# An antibody Fv against a small CPxCG-related zinc finger protein

A glutamine directly after a pair of closely spaced cysteines marks this site on the small CPxCG-related zinc finger protein of *Pseudobacteriovorax antillogorgiicola*. Neighbouring loops and an acidic helix complete the surface. All structures and binding effects described here were predicted by a model, and none was measured.

Target sequence: MTCPRCQMDGKLKKRPFGEQAIAALVVWGELDQRLVDQPICEDCYEELRETLIERESEIPNAAQTVGQAS

Starting Fv: VH: EVQLVQSGAEVKKPGESLRISCKGSGYRVRFLIISWVRQMPGKGLEWMGRIRVSSSGTNYSPSFQGHVTLSADKSISTAYLQWSSLKASDTAIYYCARGSPLLGLAFDSWGQGTLVTVSS VL: DIQMTQSPSSLSASVGDRVTITCRASQSIYYRLNWYQQKPGKAPKLLIYAASNLQSGVPSRFSGRLSGTDFTLTISSLQPEDFATYYCQQNYNKTWTFGQGTKVEIK

Backbone model:
Amino acid sequence: MTCPRCQMDGKLKKRPFGEQAIAALVVWGELDQRLVDQPICEDCYEELRETLIERESEIPNAAQTVGQAS
Amino acid sequence: EVQLVQSGAEVKKPGESLRISCKGSGYRVRFLIISWVRQMPGKGLEWMGRIRVSSSGTNYSPSFQGHVTLSADKSISTAYLQWSSLKASDTAIYYCARGSPLLGLAFDSWGQGTLVTVSS
Amino acid sequence: DIQMTQSPSSLSASVGDRVTITCRASQSIYYRLNWYQQKPGKAPKLLIYAASNLQSGVPSRFSGRLSGTDFTLTISSLQPEDFATYYCQQNYNKTWTFGQGTKVEIK
């Protein structure tokens, strides 16, 4: 299946981020608002997850507890 | 802001190998998706393929599949375009361009181009 | 492969003219078409993404429209700095393609 974010073939995952984490990714230009509910490939998921970890201090504290696997 | 800087012009002979580079710099550069675009003298733009720098995953244009190799080194945010055996018809300027996920992968940043001249 | 047929290949126009450039896709690509401007000796520059969205910093005289598989770029009142070559580009599938380009020259 083709990933809508990177246009690469792969197995797609739909893993929820928290609402504040999604908002941050959209504001940072890392995720198109139209893709928020779409499954993406593991590489795209890991890049977004790594971005959230790296920029954790820029995410409101509530989003950090909700947007990470907690 | 992402900036793309390409390696310098090359003068080569048919049959020689070549690798040219596109280095990203600026904020969040480690998450690059880079396309390579050929422009032959006096001709239009041709999409050759793209690479995700973080994973080295690629897609090629059918016209370039098997003729070029895309690779990347994520530790220095750099993408590469490589030929194992150049032909005179490879004479062109080669651009790298970043696809922006926010702009639907439209190319919002371009390198300055690398002129490759292949002649006997 | 999705072919993009761009027309005309060149045109001559005067400052102030309305200019329209057309790209036709060989199949449905929805809104996944971008427009670029290239001046001699320079890298291309993004004008319009997703068929009709104006890139930041691009003058409002540029606009994009779509109808089915037909896409148009319009310059409402041509300015001296608009003499350039224009390209459409589809990014709907895994293998992207450019149109052949349209050179806009001063009359």
């Amino acid at each position: 299946m083709t990933c809508p974010r990177c246009q690469m073939d792969g197995k797609l995952k739909k893993r929820p981020f928290g609402e504040q984490a999604i908002a941050a990714l959209v504001v940072w230009g890392e995720l198109d608002q139209r893709l928020v509910d779409q499954p993406i490939c593991e590489d795209c998921y890991e890049e977004l997850r790594e971005t959230l970890i790296e920029r954790e201090s820029e995410i409101p504290n509530a989003a950090q507890t909700v947007g990470q696997a907690s | 802001e992402v900036q793309l800087v390409q390696s310098g012009a090359e003068v080569k002979k048919p049959g020689e190998s070549l690798r040219i580079s596109c280095k990203g710099s600026g904020y969040r550069v480690r998450f690059l998706i880079i396309s390579w675009v050929r422009q032959m003298p006096g001709k239009g733009l041709e999409w050759m393929g793209r690479i995700r720098v973080s994973s080295s995953g690629t897609n090629y244009s059918p016209s370039f599949q098997g003729h070029v190799t895309l690779s990347a080194d994520k530790s220095i945010s750099t993408a590469y375009l490589q030929w194992s055996s150049l032909k005179a018809s490879d004479t062109a300027i080669y651009y790298c361009a970043r696809g922006s996920p926010l702009l639907g992968l439209a190319f919002d940043s371009w390198g300055q181009g690398t002129l490759v001249t292949v002649s006997s | 492969d999705i072919q993009m047929t761009q027309s005309p290949s060149s045109l001559s126009a005067s400052v102030g003219d309305r200019v329209t450039i057309t790209c036709r896709a060989s199949q449905s690509i929805y809104y996944r078409l971008n427009w670029y401007q290239q001046k001699p000796g320079k890298a291309p520059k993004l004008l319009i993404y997703a068929a009709s969205n104006l890139q930041s910093g691009v003058p409002s005289r540029f606009s994009g429209r779509l109808s089915g598989t037909d896409f148009t770029l319009t310059i409402s009142s041509l300015q001296p700095e608009d003499f350039a070559t224009y390209y459409c580009q589809q990014n709907y599938n895994k293998t992207w393609t450019f149109g052949q380009g349209t050179k806009v020259e001063i009359k």

Residues are numbered sequentially along each chain, without an antibody numbering scheme. Binder residues are labelled VH or VL, and unlabelled residues belong to the target. In each round, mutations were made to the best design so far, the incumbent, and judged against it.

## CDR-H2, the VL loops and the surroundings of Gln7

In round 1, VH Arg52Leu/VL Tyr31Leu was predicted to impair binding. VH Arg52 had lain against Cys6 and Asp43 and formed a salt bridge with Glu47, despite the like charge of Arg5 nearby. VL Tyr31 had only grazed Arg34. The variant could not be placed reliably on the target. Leucine cannot pair with a carboxylate, so the missing salt bridge was a plausible cause, although the mutations were not separated.

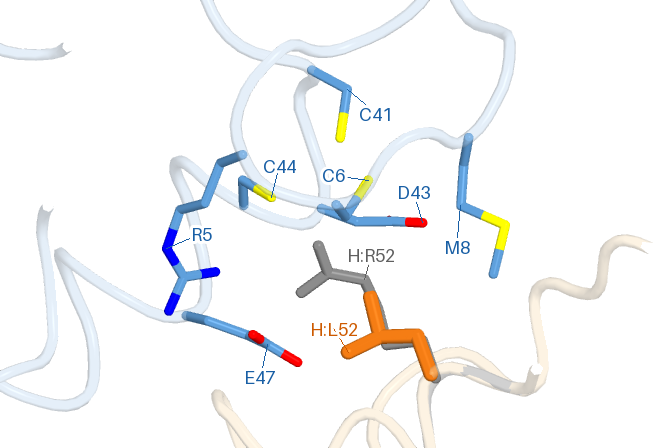
VH Arg52Leu overlaid on the earlier pose near Arg5, Cys6, Asp43 and Glu47, with the old side chain gray, the new one orange and target residues blue. Each close-up shows one of several predicted models, with close polar atoms joined by dashes; the text counts only contacts that most of the models share.

Round 2 brought VH Arg52Phe/Ser54Tyr, which was also expected to hurt. Aromatic rings replaced both the arginine that paired with Glu47 and the serine that hydrogen-bonded to it. Again no dependable binding mode emerged, and the starting design remained the incumbent.

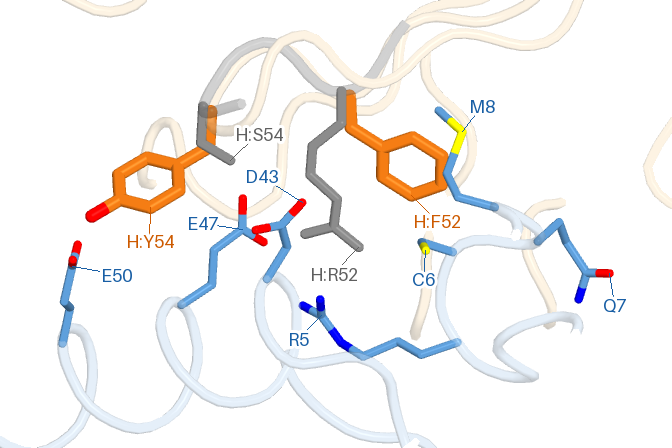
VH Arg52Phe/Ser54Tyr overlaid on the earlier pose near Cys6, Asp43, Glu47 and Glu50.

VH Arg50Lys/Gly57Leu, in round 3, was predicted to improve binding and became the incumbent. VH Lys50 kept the arginine's hydrogen bond to the Gln7 backbone and its packing on Met8, but no longer packed on Gln7. VH Leu57 only brushed Met8 and Asp9. Elsewhere, the VL Asn91 backbone gained a hydrogen bond to Gln7 and VH Arg52 reached Met8, while VH Arg28 lost its Thr51 packing and Glu54 salt bridge. The slimmer lysine may have let Gln7 settle between the chains.

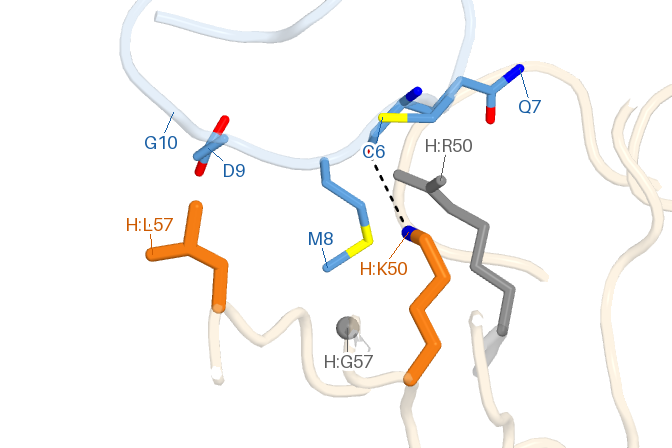
VH Arg50Lys/Gly57Leu beside Gln7, Met8 and Asp9.

In round 4, VH Lys50Arg/Ser54Asp gave a large predicted loss. With no trustworthy pose, the new contacts were unknown. Arginine at VH position 50 had been accommodated in the starting design, so suspicion fell more on the aspartate. It replaced a serine at the edge of Asp43 and would probably have been repelled by the acidic helix.

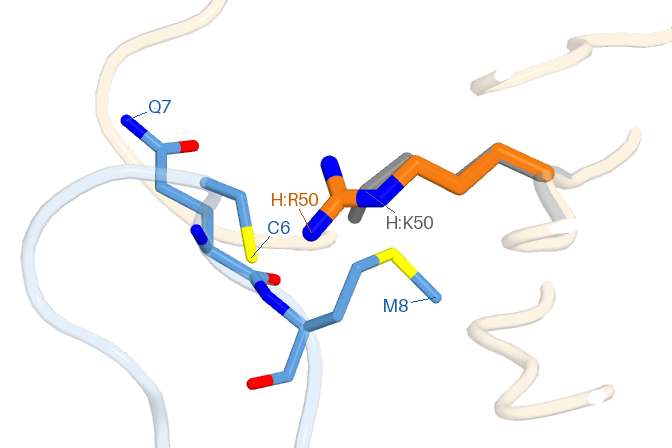
VH Lys50Arg overlaid on the earlier pose beside Cys6, Gln7 and Met8.

VL Tyr92Phe/Lys94Arg was predicted to be harmless in round 5, but offered no gain and was not kept. VL Arg94 preserved the salt bridge with Asp9 and added packing against it. VL Phe92 made only marginal contact with Gln7, to which the tyrosine's backbone had been hydrogen-bonded.

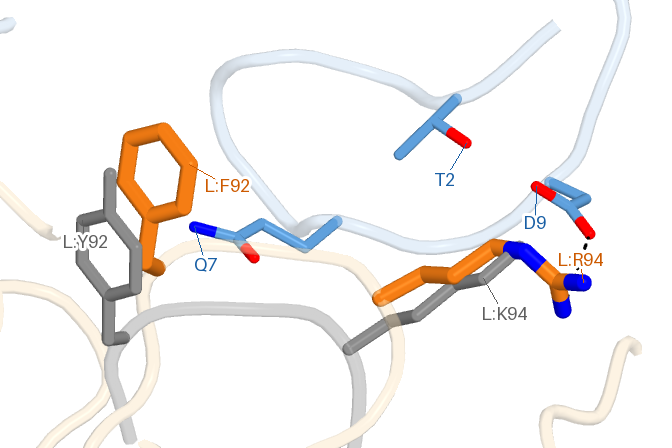
VL Tyr92Phe/Lys94Arg near Thr2, Gln7 and Asp9.

The round 6 variant, VH Lys50Ala/VL Lys94Tyr, was predicted to bind far more weakly and was discarded. One lysine had held the Gln7 backbone and Met8, and the other had paired with Asp9. Without them the model found no convincing arrangement, which suggested that this stretch needed at least one of its basic partners.

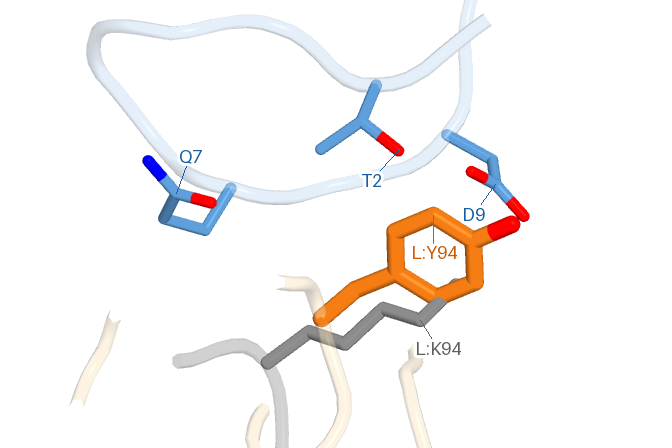
VL Lys94Tyr near Thr2, Gln7 and Asp9.

## The acidic helix and its flanks

Round 7 tested VH Phe31Tyr alone, a predicted gain that was carried forward. The phenylalanine in CDR-H1 had rested on Glu47. Tyrosine kept that contact, extended it to Glu46 and Glu50, and hydrogen-bonded to Glu50. VH Lys50 also gained packing on Gln7, and VH Pro101 on Arg5. The hydroxyl probably suited this surface because it gave a carboxylate a donor while the ring continued to pack.

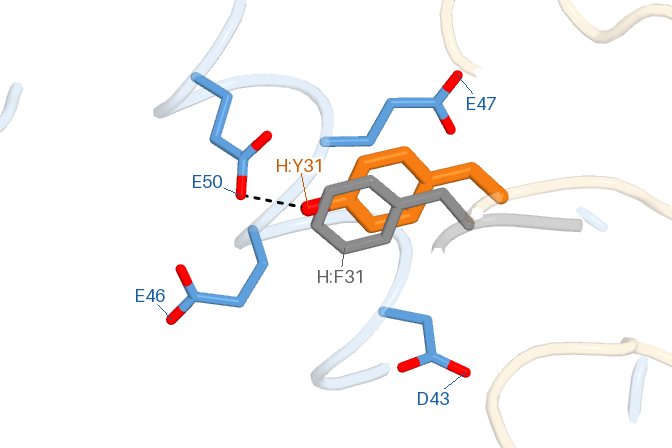
VH Phe31Tyr beside Glu46, Glu47 and Glu50.

In round 8, VH Arg30Ile/VL Lys94Met was predicted to be harmful. VH Ile30 had no persistent contact where arginine had paired with Glu50. VL Met94 packed on Thr2 and Asp9 but could not supply the salt bridge. At Glu54, VH Arg28 regained its salt bridge and VH Tyr27 lost a hydrogen bond. Hydrophobic packing apparently did not repay the charge pairs given up.

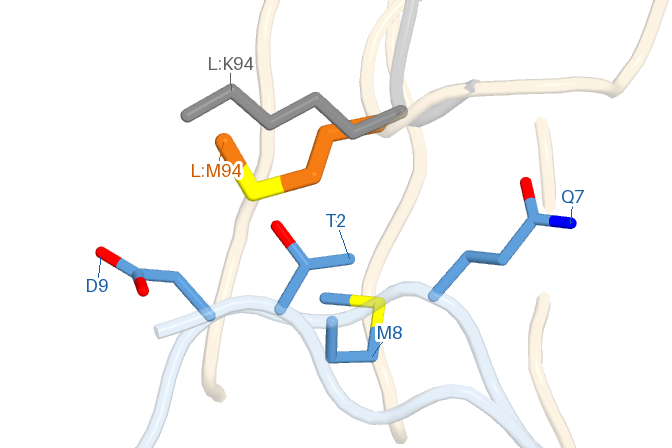
VL Lys94Met near Thr2, Gln7, Met8 and Asp9.

VH Ser55Ala/VL Tyr30Gly, in round 9, was expected to hurt and was likewise dropped. VH Ser55 had hydrogen-bonded to Asp43, whereas alanine scarcely reached it. VL position 30 made no lasting contact in either form. The missing hydroxyl was the visible explanation, though glycine may also have loosened CDR-L1.

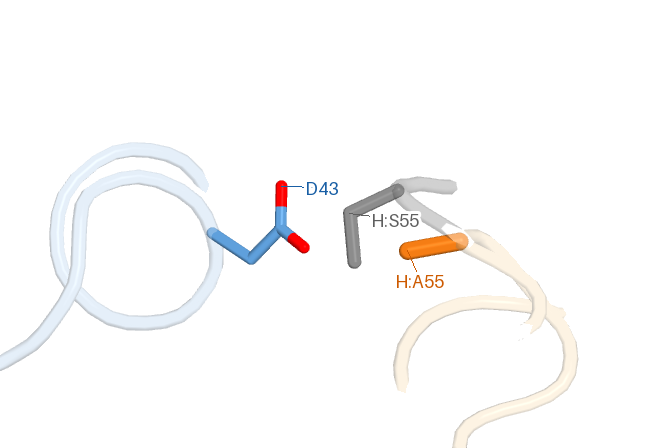
VH Ser55Ala beside Asp43.

With VH Ser54Arg/Gly104Leu, the round 10 design was predicted to bind more tightly and took over as incumbent. VH Arg54 traded the serine's hydrogen bond to Asp43 for a salt bridge with Glu50. In CDR-H3, VH Leu104 packed on Asp32, where glycine had made no stable contact. VH Leu57 now packed on Met8 and VH Arg28 paired with Glu54, while VH Tyr31 lost packing on Glu46 and Glu50. Either the complementary charge or the added bulk could have accounted for the result.

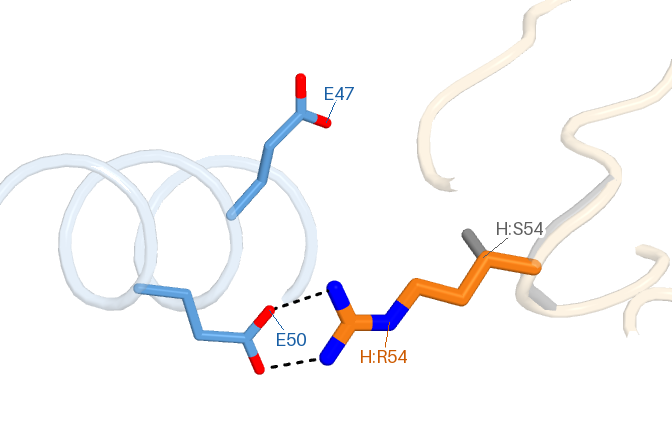
VH Ser54Arg near Glu47 and Glu50, with the previous binder overlaid on the new pose.

## The interface rim and the VH loops

Round 11 introduced VH Ile51Thr/VL Tyr49Arg, which was predicted to be neutral and was not adopted. Both residues at VH position 51 merely skimmed Met8, and the framework position VL 49 stayed clear of the target. Contacts in CDR-H1 shifted without net effect.

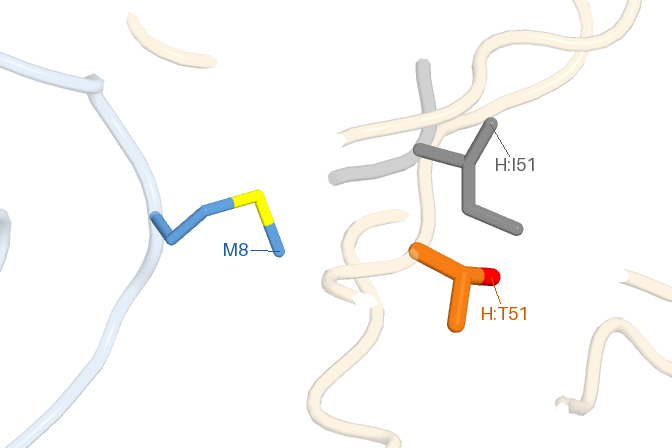
VH Ile51Thr near Met8.

In round 12, VH Tyr27Arg/VL Lys94Arg left predicted binding about the same, and the incumbent stood. VH Arg27 replaced a hydrogen bond to Arg55 with a salt bridge to Glu54, but brought its charge close to Arg55. Meanwhile VH Arg28 lost its hold on Thr51 and Glu54, so one arginine seemed simply to displace the other. VL Arg94 again maintained the Asp9 salt bridge.

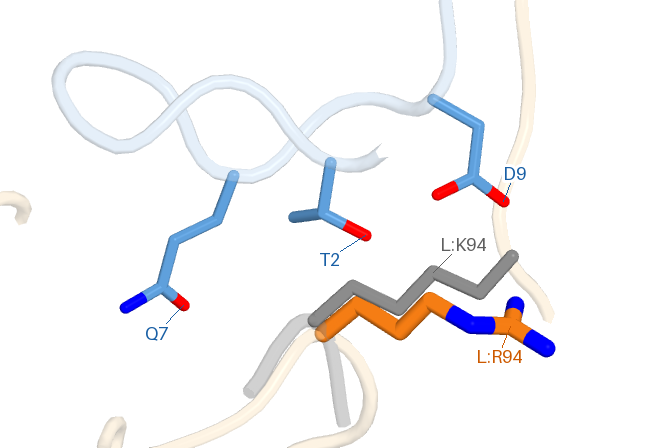
VL Lys94Arg near Thr2, Gln7 and Asp9.

VL Tyr49Asn, in round 13, was expected neither to help nor to hurt and was set aside. Neither side chain engaged the target consistently, in keeping with the tolerance of this position in round 11.

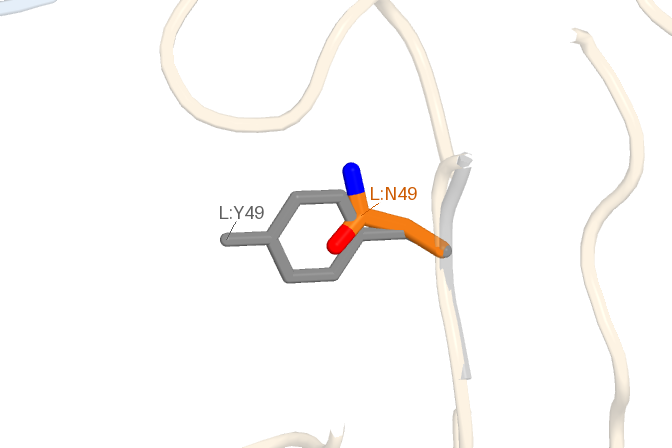
VL Tyr49Asn, with the previous binder overlaid on the new pose and no target residue close enough to draw.

For round 14, VH Lys50Arg/Ser100Ala was predicted to impair binding and was rejected. VH Arg50 retained the Gln7 backbone hydrogen bond and Met8 contact but lost packing on Gln7, and VH Leu57 lost its packing on Met8. VH position 100 had no regular target contact before or after. New contacts appeared at Glu30 and between VL Asn91 and Gln7, so the contacts did not clearly explain the loss. It was consistent with a preference for lysine, although an effect of alanine on CDR-H3 could not be excluded.

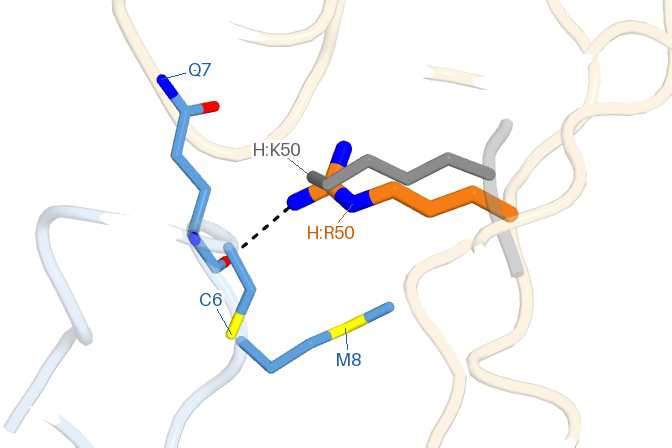
VH Lys50Arg beside Cys6, Gln7 and Met8.

In round 15, VH Leu57Gly/Leu102Pro was predicted to improve binding and was retained. Restoring glycine gave up most of that position's contact with Met8. VH Pro102 packed on Gly29, Leu31 and Asp32, where leucine had reached only Gly29. VH Pro101 gained Glu30, and VH Leu104 gained Arg5 and Cys6. Some contacts lapsed, including those of VH Ile33 with Cys6, VH Lys50 packing on Gln7 and VH Tyr27 with Arg55. Proline may have stiffened CDR-H3 in a complementary shape, but its contribution was not isolated.

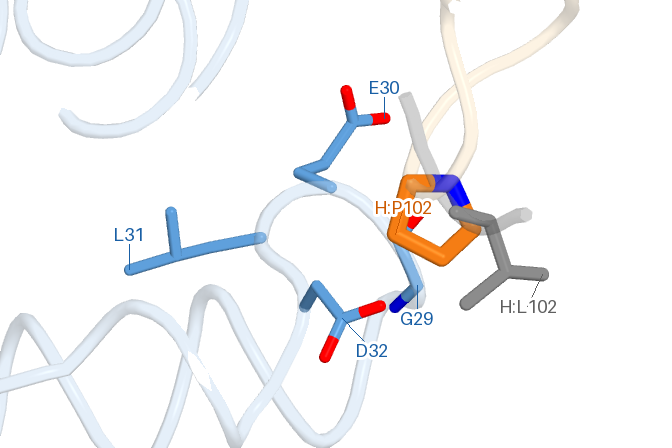
VH Leu102Pro beside Gly29, Glu30, Leu31 and Asp32.

## The interface as a whole

The round 15 design was the best overall and was predicted to bind far more tightly than the start, with moderate confidence in the modelled interface. It carried VH Phe31Tyr/Arg50Lys/Ser54Arg/Leu102Pro/Gly104Leu and an unchanged VL.

Final Fv: VH: EVQLVQSGAEVKKPGESLRISCKGSGYRVRYLIISWVRQMPGKGLEWMGKIRVRSSGTNYSPSFQGHVTLSADKSISTAYLQWSSLKASDTAIYYCARGSPPLLLAFDSWGQGTLVTVSS VL: DIQMTQSPSSLSASVGDRVTITCRASQSIYYRLNWYQQKPGKAPKLLIYAASNLQSGVPSRFSGRLSGTDFTLTISSLQPEDFATYYCQQNYNKTWTFGQGTKVEIK

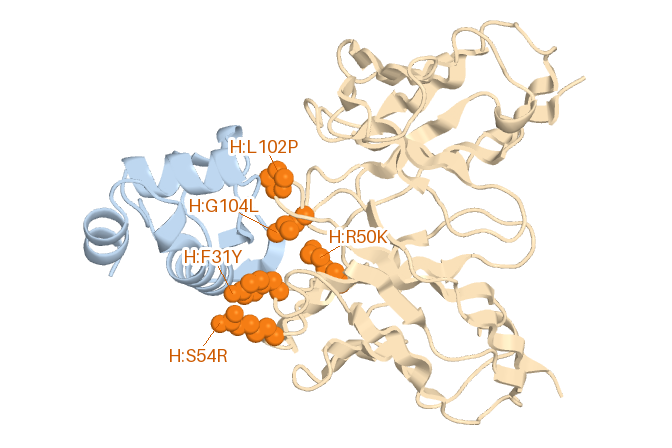
The final complex, with the target pale blue, the binder pale orange and side chains that differ from the start shown as orange spheres.

The predictions favored enclosing Gln7 with both chains. VH Lys50 bonded to its backbone, VH Leu105 and VL Trp96 packed against it, and VL Trp96 and the backbones of VL Asn91, Tyr92 and Lys94 supplied further hydrogen bonds. Asp9 was best served by lysine or arginine at VL position 94.

Along the acidic helix, the predictions favored cations and hydrogen-bond donors: VH Arg52 for Asp43 and Glu47, VH Arg54 and Tyr31 for Glu50, and VH Arg28 and Arg30 for Glu54. Only the tyrosine's benefit was shown in isolation. CDR-H3 called for nonpolar shape, with prolines against the Gly29 to Asp32 loop and leucines near Arg5 and Cys6.

Judging from paired mutations, the changes to avoid were uncharged replacements at VH positions 30, 50 and 52 or VL position 94, an acid at VH position 54, and probably a return to VH Arg50 or removal of the VH Ser55 hydroxyl. Changes at VH positions 27 and 51 and VL position 49 offered no predicted advantage.